Nanobody mutations at a peptide deformylase interface

The target is a Planctomycetota peptide deformylase, an enzyme that removes the formyl group from newly made proteins. The site combines loops, strands and helical segments, and offers hydrophobic, aromatic and acidic side chains.

Target sequence: MEADPQSLEIVIHPHEVLRQQAEPVAAVTDEVRGVAGRMIELMHEAPGVGLAAPQVGLSWRLFVVNATGEPGDDVVFINPRFIELGRDQDVYDEGCLSLPEITVNVRRPTRAVIEAQGLDGEVFRLESDEFPARVWQHEYDHLDGVLIIDKMSPTDRIANRVALKALEEG

Starting nanobody (VHH) sequence: QVQLQESGGGLVQPGGSLRLSCAASGDISRFYLMGWYRQSPGKQRELVATISRDGSTNHVYSVKGRFTISRENAKNAWYLQMNSLKPEDTGVYYCHAGFGIEIMSWGQGTQVTVSS

Co-folded model of the target and the binder:
């Protein structure tokens, strides 16, 4: 195994990995399963409802989600892609584990259909017009090096100026 | 940053009742998940109950029928009504909320002791 799951920790902006285009996972190996398992632990400890591999320092196209908080409801998304995004949008306050003290009002499609591989290597498809759809889009953005600070209105930019400067200077 | 504050803990005899309250500094109608966790001595923090933005609730098996989570958006608060308390319910209870997708907030914890 090349990555040690127990050494993973959440990285904070402006860590450079957060801005990289993540690479597809070539095969679902024991290394990939170990990393996904550790990411699930970190997500629960935070706690959060989602976490992407770039946020733990790995430039992999992989994220984990648990929208209910129940221990058995973890879902791993490997090499995800959106099959469909709805035309209707809404605005919701978003934060990010890699951007402490930052909140951004983000406009996103309200409905999504996503495909990914699971830990068994098999492709699955999920659809939602509820909060899971927003979570998937947030985590997917991390795989393209996109952070919610890229989506700030002028009002959000003013409101977050001090906190963002502190992160970037620290 | 949303701050959460628990109240309502205390010492109670087996079979008794307590009502825990969590007060939030923000508008809870915007939270996607609100809940209660507990930590018994020597154990990891465990989920007790949740209430989602749409009003759906979940309770872990060990408290089903005895505990009820509820919320009052107008007061920016949610509650855990705990009935038929048992010694194994003893622990520190934390309220918790999901705000901003990848960020959750925790309260400081309130002690519940069910004992002789």
């Amino acid at each position: 195994m090349e990555a040690d799951p127990q050494s993973l920790e959440i990285v904070i902006h402006p860590h450079e990995v957060l801005r990289q285009q993540a690479e597809p996972v070539a095969a679902v190996t024991d290394e990939v399963r170990g990393v996904a398992g550790r990411m699930i632990e970190l997500m629960h400890e935070a706690p959060g409802v989602g976490l992407a591999a770039p946020q733990v320092g790995l430039s992999w196209r992989l994220f984990v989600v648990n929208a209910t908080g129940e221990p058995g409801d973890d879902v791993v998304f490997i090499n995800p892609r959106f099959i469909e995004l709805g035309r209707d949008q809404d605005v919701y306050d978003e934060g990010c584990l890699s951007l402490p003290e930052i909140t951004v009002n983000v406009r996103r499609p309200t409905r999504a259909v996503i495909e990914a591989q699971g830990l068994d290597g098999e492709v699955f498809r999920l659809e939602s017009d509820e909060f899971p759809a927003r979570v998937w889009q947030h985590e997917y953005d991390h795989l393209d090096g996109v952070l919610i600070i890229d989506k700030m209105s002028p009002t959000d930019r003013i409101a977050n100026r001090v906190a963002l400067k502190a992160l970037e200077e620290g | 940053q949303v701050q959460l504050q628990e109240s309502g803990g205390g010492l109670v005899q087996p079979g008794g009742s307590l009502r825990l309250s969590c007060a939030a500094s923000g508008d809870i109608s915007r939270f996607y998940l609100m809940g209660w966790y507990r930590q018994s001595p020597g154990k990891q923090r465990e989920l007790v109950a949740t209430i989602s933005r749409d009003g759906s609730t979940n309770h872990v098996y060990s408290v089903k029928g005895r505990f009820t989570i509820s919320r009052e958006n107008a007061k920016n608060a949610w509650y855990l009504q705990m009935n038929s308390l048992k010694p194994e319910d003893t622990g520190v209870y934390y309220c918790h909320a999901g705000f901003g997708i990848e960020i959750m907030s925790w309260g400081q914890g309130t002690q519940v002791t069910v004992s002789s």

All structures and binding outcomes here are computed, not measured. Residues are numbered sequentially along each chain, not by an antibody scheme. Every mutation is in the binder, and each mutant is made from the best design so far. The starting design has no reliable placement on the target.

1. Y32F/L33Y/I103V scores below the starting design. In CDR1, position 32 loses its hydroxyl and position 33 gains an aromatic ring, while position 103 in CDR3 shrinks. Neither design docks reliably, so contacts cannot explain the difference.

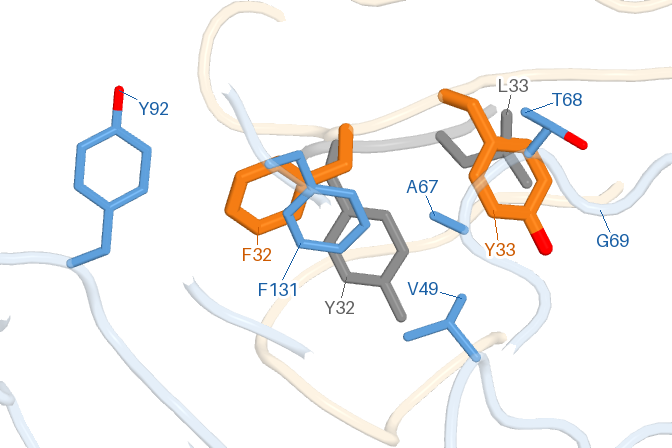
Y32F/L33Y near target Val49, Thr68, Tyr92 and Phe131, with old side chains in gray, new ones in orange and target residues in blue. Each close-up shows one of several predicted models, with close polar atoms joined by dashes; some don't hold up in repeat predictions, and the text doesn't count them.

2. Y32D/G100L/E102K is a poorer predicted binder than the start. An acid replaces the CDR1 tyrosine, and CDR3 gives up a flexible glycine and reverses a charge. The binding geometry remains uncertain, and the three effects cannot be separated.

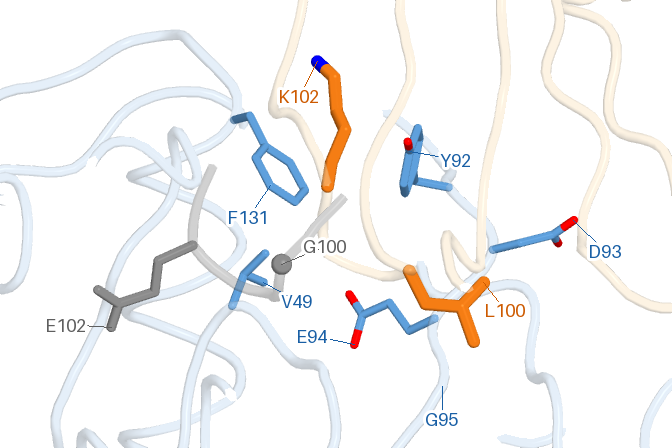
G100L/E102K near target Val49, Asp93, Glu94 and Gly95, with the old binder laid onto the new pose.

3. With E102A/I103T, the mutant scores below the start. Trimming an acid and making its CDR3 neighbor more polar does not settle the nanobody on the target, which leaves no dependable contacts to interpret.

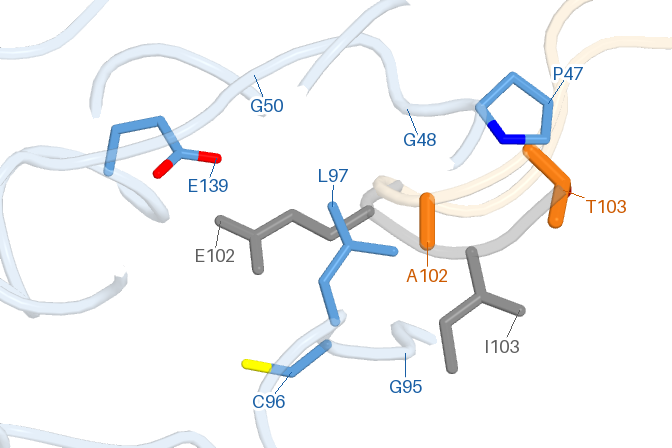
E102A/I103T near target Pro47, Gly50, Gly95, Leu97 and Glu139.

4. L33E/R53F/I101S also gives a poorer predicted binder, and the starting design is retained. Two hydrophobic side chains become acidic or polar, and an arginine in CDR2 becomes aromatic. Losing hydrophobic surface may be costly, but the placement is too uncertain to tell.

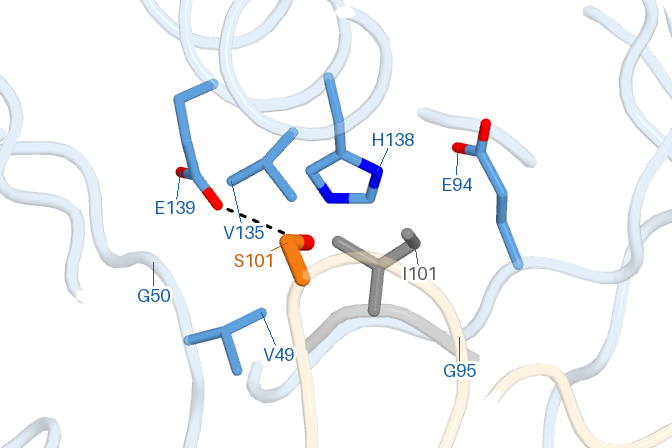
I101S near target Val49, Glu94, Val135 and His138.

5. F99W/I101V scores above the start, and both CDR3 mutations are carried forward. The nanobody now adopts a well-defined position. Its Val101 rests against target Glu94 and the helical residues Arg134, Val135 and His138, whereas its Trp99 only grazes target Thr103. A compact branched side chain may suit the space between strand and helix, although neither mutation is tested alone.

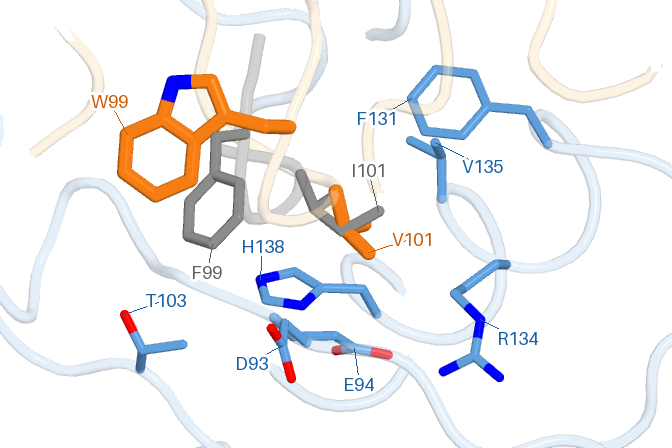
F99W/I101V near target Glu94, Thr103, Arg134, Val135 and His138.

6. Y32M/S56R is a poorer predicted binder than the best design so far. Beforehand, binder Tyr32 lies against target Tyr92, Phe131 and Arg134, and binder Ser56 makes no lasting contact. The mutant can no longer be placed reliably. Disturbed packing at this largely aromatic patch is a possible cause, but the result speaks only for this pair in this background.

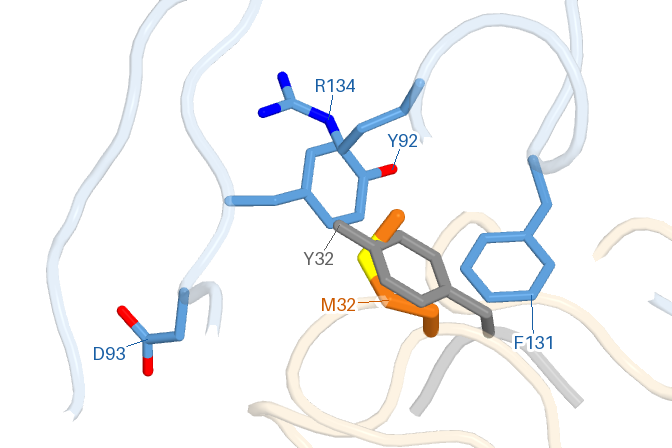
Y32M near target Tyr92, Asp93, Phe131 and Arg134.

7. R30K/T50R scores about level with the best design so far and is not kept. Binder Lys30 preserves the salt bridge to target Asp93, but the hydrogen bond from the backbone at position 30 to target Tyr92 disappears. Binder Arg50 leans on target Thr68, which threonine only brushed, and binder Tyr32 gains contact with target Val49. These gains and losses may offset one another.

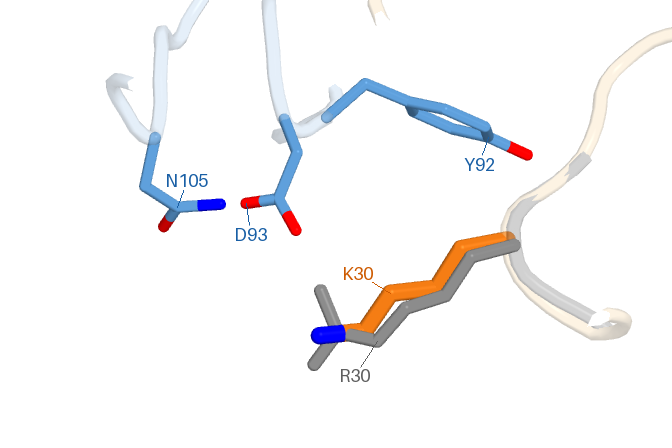
R30K near target Tyr92, Asp93 and Asn105.

8. Y32I/W99F scores far below the best design so far, with no dependable docking. Isoleucine removes the ring that met target Tyr92, Phe131 and Arg134, and its branched shape may fit there poorly. Binder Trp99 has little target contact, but it might support the conformation of CDR3, so its reversion could also contribute.

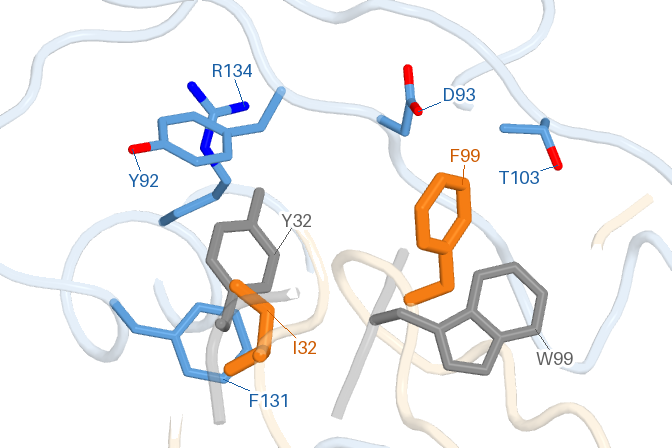
Y32I/W99F near target Tyr92, Thr103, Phe131 and Arg134.

9. T50N/R53E makes a far poorer predicted binder. In the parent, binder Thr50 hardly reaches target Thr68, while binder Arg53 lies against target Tyr92. The mutant has no settled placement. Because the site is rich in acids, repulsion of the new glutamate is a plausible explanation, though an effect of Asn50 in the binder cannot be excluded.

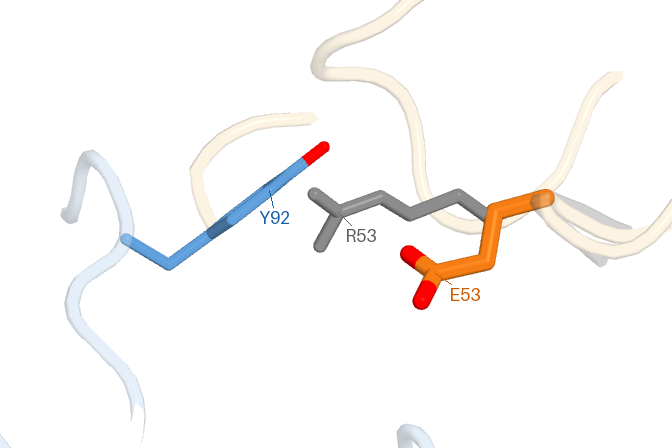
R53E near target Tyr92, with the mutant laid onto the earlier design's pose.

10. The R53I/M104P mutant scores far below the best design so far. It removes the arginine beside target Tyr92 along with binder Met104, which contacts target Pro47, Gly48 and Val49 and shares a backbone hydrogen bond with that proline. A proline in the binder lacks an amide hydrogen and restricts the chain, so it could disrupt this pairing. The mutant's position is too uncertain to confirm that.

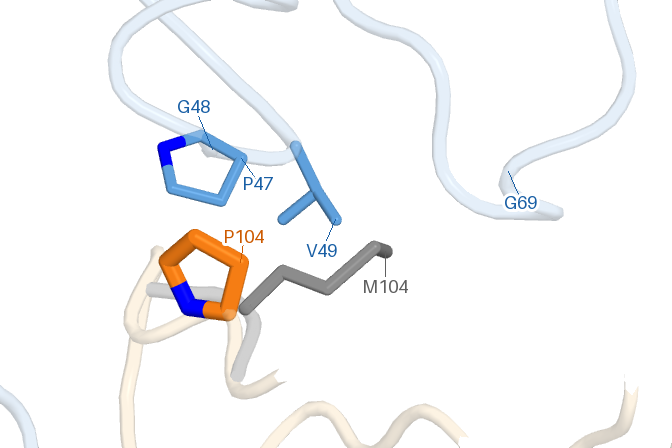
M104P near target Pro47, Gly48 and Val49, with the mutant laid onto the earlier design's pose.

11. S56R/G98Y/E102N is a far better predicted binder and becomes the best design so far. Binder Glu102 had reached among target Gly50, Cys96, Leu97 and His138 and formed hydrogen bonds there, but its charge lay close to target Glu139. The neutral Asn102 instead bonds to the backbone of target Val49. Binder Tyr98 adds packing against the same valine, where glycine offered none, and binder Arg56 has no steady partner. The nanobody also shifts. Its Arg30 trades the salt bridge with target Asp93 for contacts with Val91 and Tyr92, and its Tyr32 hydrogen-bonds to target Arg134. Binder Arg53 and Gly100 lose their links to target Tyr92 and Gly95, respectively. Relief of repulsion and added packing may together account for the gain.

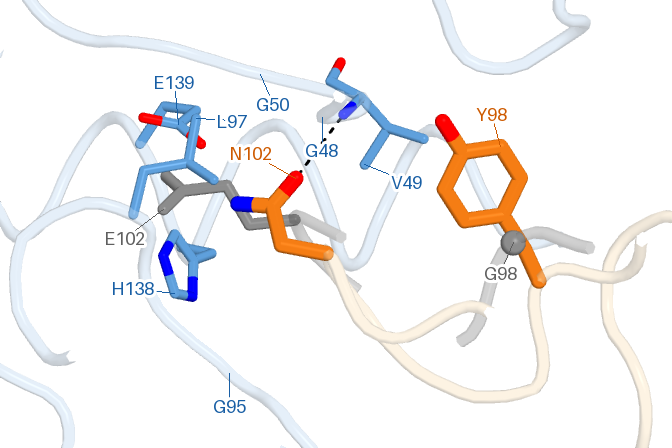
G98Y/E102N near target Val49, Gly95, Leu97, His138 and Glu139.

12. R30V/I103K scores below the best design so far. Binder Val30 still touches target Tyr92 but cannot make arginine's hydrogen bond to the Val91 backbone. Binder Lys103 gains a hydrogen bond to target Thr103 while giving up isoleucine's packing against Asp93 and Glu94, and binder Leu33 leaves target Thr68. These losses apparently outweigh the new contacts, which include a salt bridge from binder Arg56 to target Glu130.

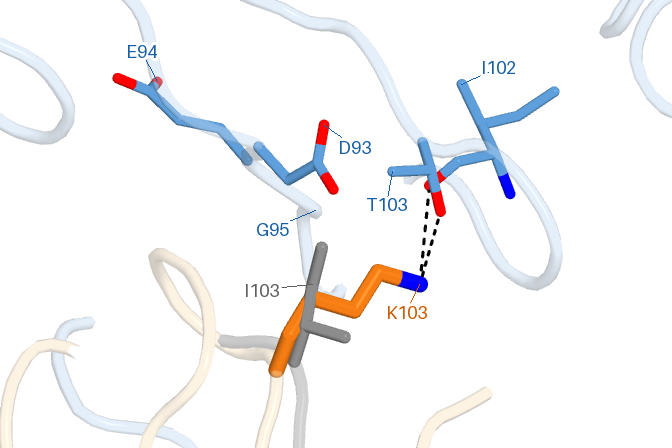
I103K near target Asp93, Glu94, Gly95 and Thr103.

13. R30Y/G100P yields a far poorer predicted binder with no reliable placement. Tyrosine replaces the arginine that engaged target Val91 and Tyr92. Binder Gly100 only skims target Asp93 and Phe131, but glycine permits backbone angles that proline cannot adopt. A distorted CDR3, the lost positive charge or both could be responsible.

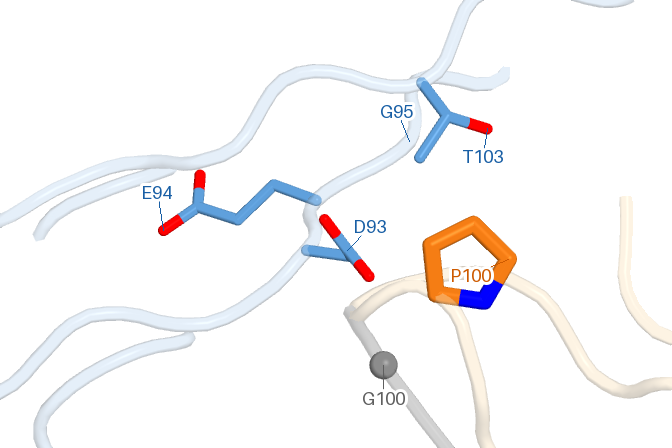
G100P near target Asp93, Glu94, Gly95 and Thr103.

14. G100R/V101Y scores far below the best design so far. In the parent, binder Val101 pairs its backbone with those of target Asp93 and Gly95 while its side chain nestles against Glu94, Arg134 and His138. The mutant loses its defined docking, which suggests that this close approach cannot accommodate the two bulky replacements together.

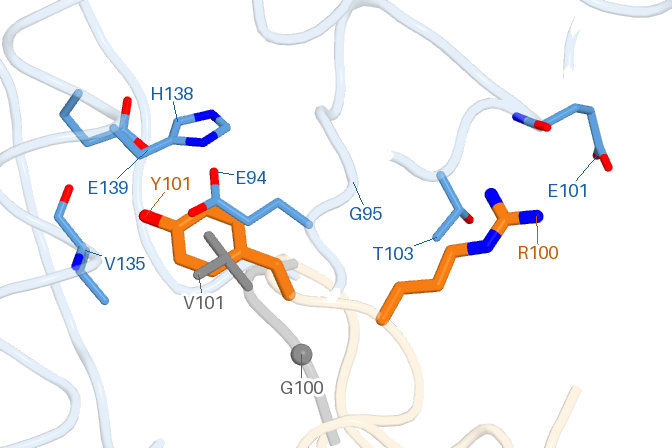
G100R/V101Y near target Glu94, Gly95, Val135 and His138.

15. N58K/Y98R/N102E is a poorer predicted binder. Binder Lys58 loses asparagine's hydrogen bond and packing with target Glu70, while binder Arg98 keeps contact with target Val49 and extends to Ala67, Thr68 and Phe131. The nanobody shifts, and its restored Glu102 recovers an extensive hydrogen-bond network, again beside target Glu139. The result is consistent with a cost for enclosing like charges, although the other mutations may share responsibility. Richer contacts alone do not ensure a better prediction.

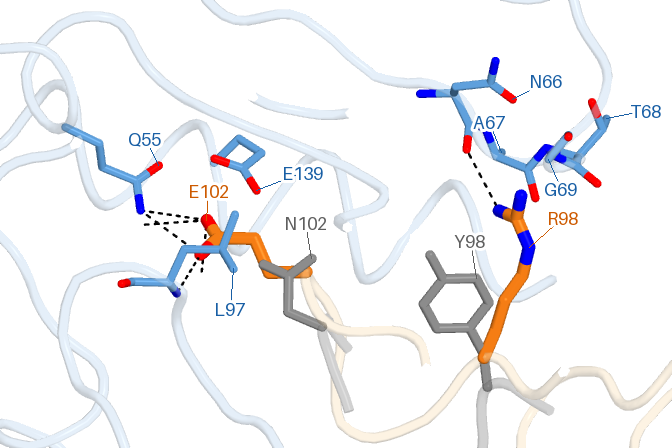
Y98R/N102E near target Gln55, Ala67, Thr68, Leu97 and Glu139.

16. Y32M/D54K scores far above the best design so far, and both mutations are kept. Binder Asp54 had sat near the like-charged target Glu130. Lys54 instead forms a salt bridge with target Asp129, lies against both acids and hydrogen-bonds to Glu130 through its backbone. Nearby, binder Ser52 gains a hydrogen bond to target Glu130, and binder Arg56 pairs with target Asp129. Binder Met32 gives up tyrosine's hydrogen bond to target Arg134 but fits against Tyr92, Phe131 and Arg134. Charge complementarity is the likeliest explanation, though it is not isolated. Both Y32M and S56R, unfavorable as a pair in mutant 6, are now present, so their effect appears to depend on the surrounding sequence.

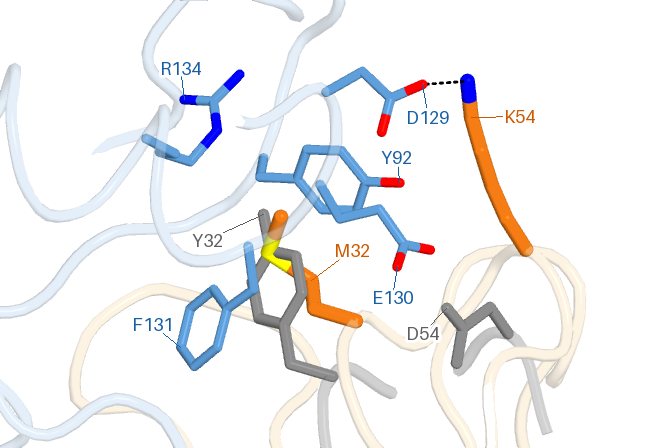
Y32M/D54K near target Tyr92, Asp129, Glu130, Phe131 and Arg134.

The best design overall is mutant 16, which carries Y32M/D54K/S56R/G98Y/F99W/I101V/E102N. It is a far better predicted binder than the start, and its interface is modelled with confidence.

Final sequence: QVQLQESGGGLVQPGGSLRLSCAASGDISRFMLMGWYRQSPGKQRELVATISRKGRTNHVYSVKGRFTISRENAKNAWYLQMNSLKPEDTGVYYCHAYWGVNIMSWGQGTQVTVSS

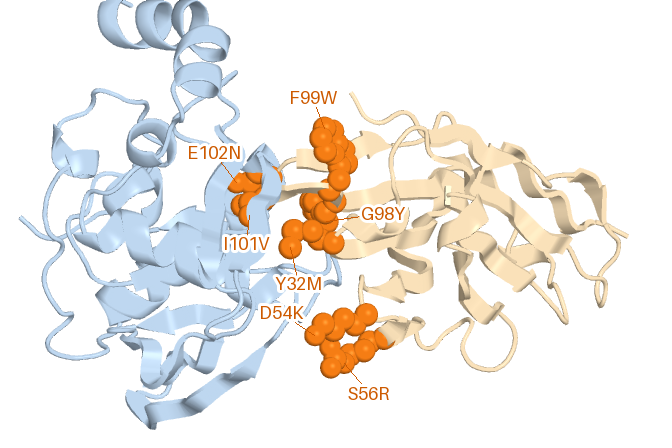
The whole final complex, with the target in pale blue, the binder in pale orange and side chains that differ from the start as orange spheres.

The predictions favor positive charge facing the target's exposed acids. Binder Lys54 and Arg56, supported by Ser52 and the Arg53 backbone, engage the target's Asp129 and Glu130 loop. Binder Arg30 pairs with target Asp90 and also holds Val91 and Tyr92. Hydrophobic or aromatic side chains suit the patch formed by target Val49, Tyr92 and Phe131, which binder Met32 and Tyr98 cover, though methionine is favored only in the final combination.

In CDR3, the predictions favor a flexible Gly100, a compact Val101 whose backbone pairs with target Asp93 and Gly95, and a neutral Asn102 that bonds to the backbones of target Val49 and Gly95. Binder Ile103 and Met104 add packing, and Trp99 is retained without a clear contact role. The predictions disfavor acids at binder positions 53, 54 and 102, bulky residues at 100 and 101, and proline at 100 or 104. Each of these preferences is inferred from mutations made in combination.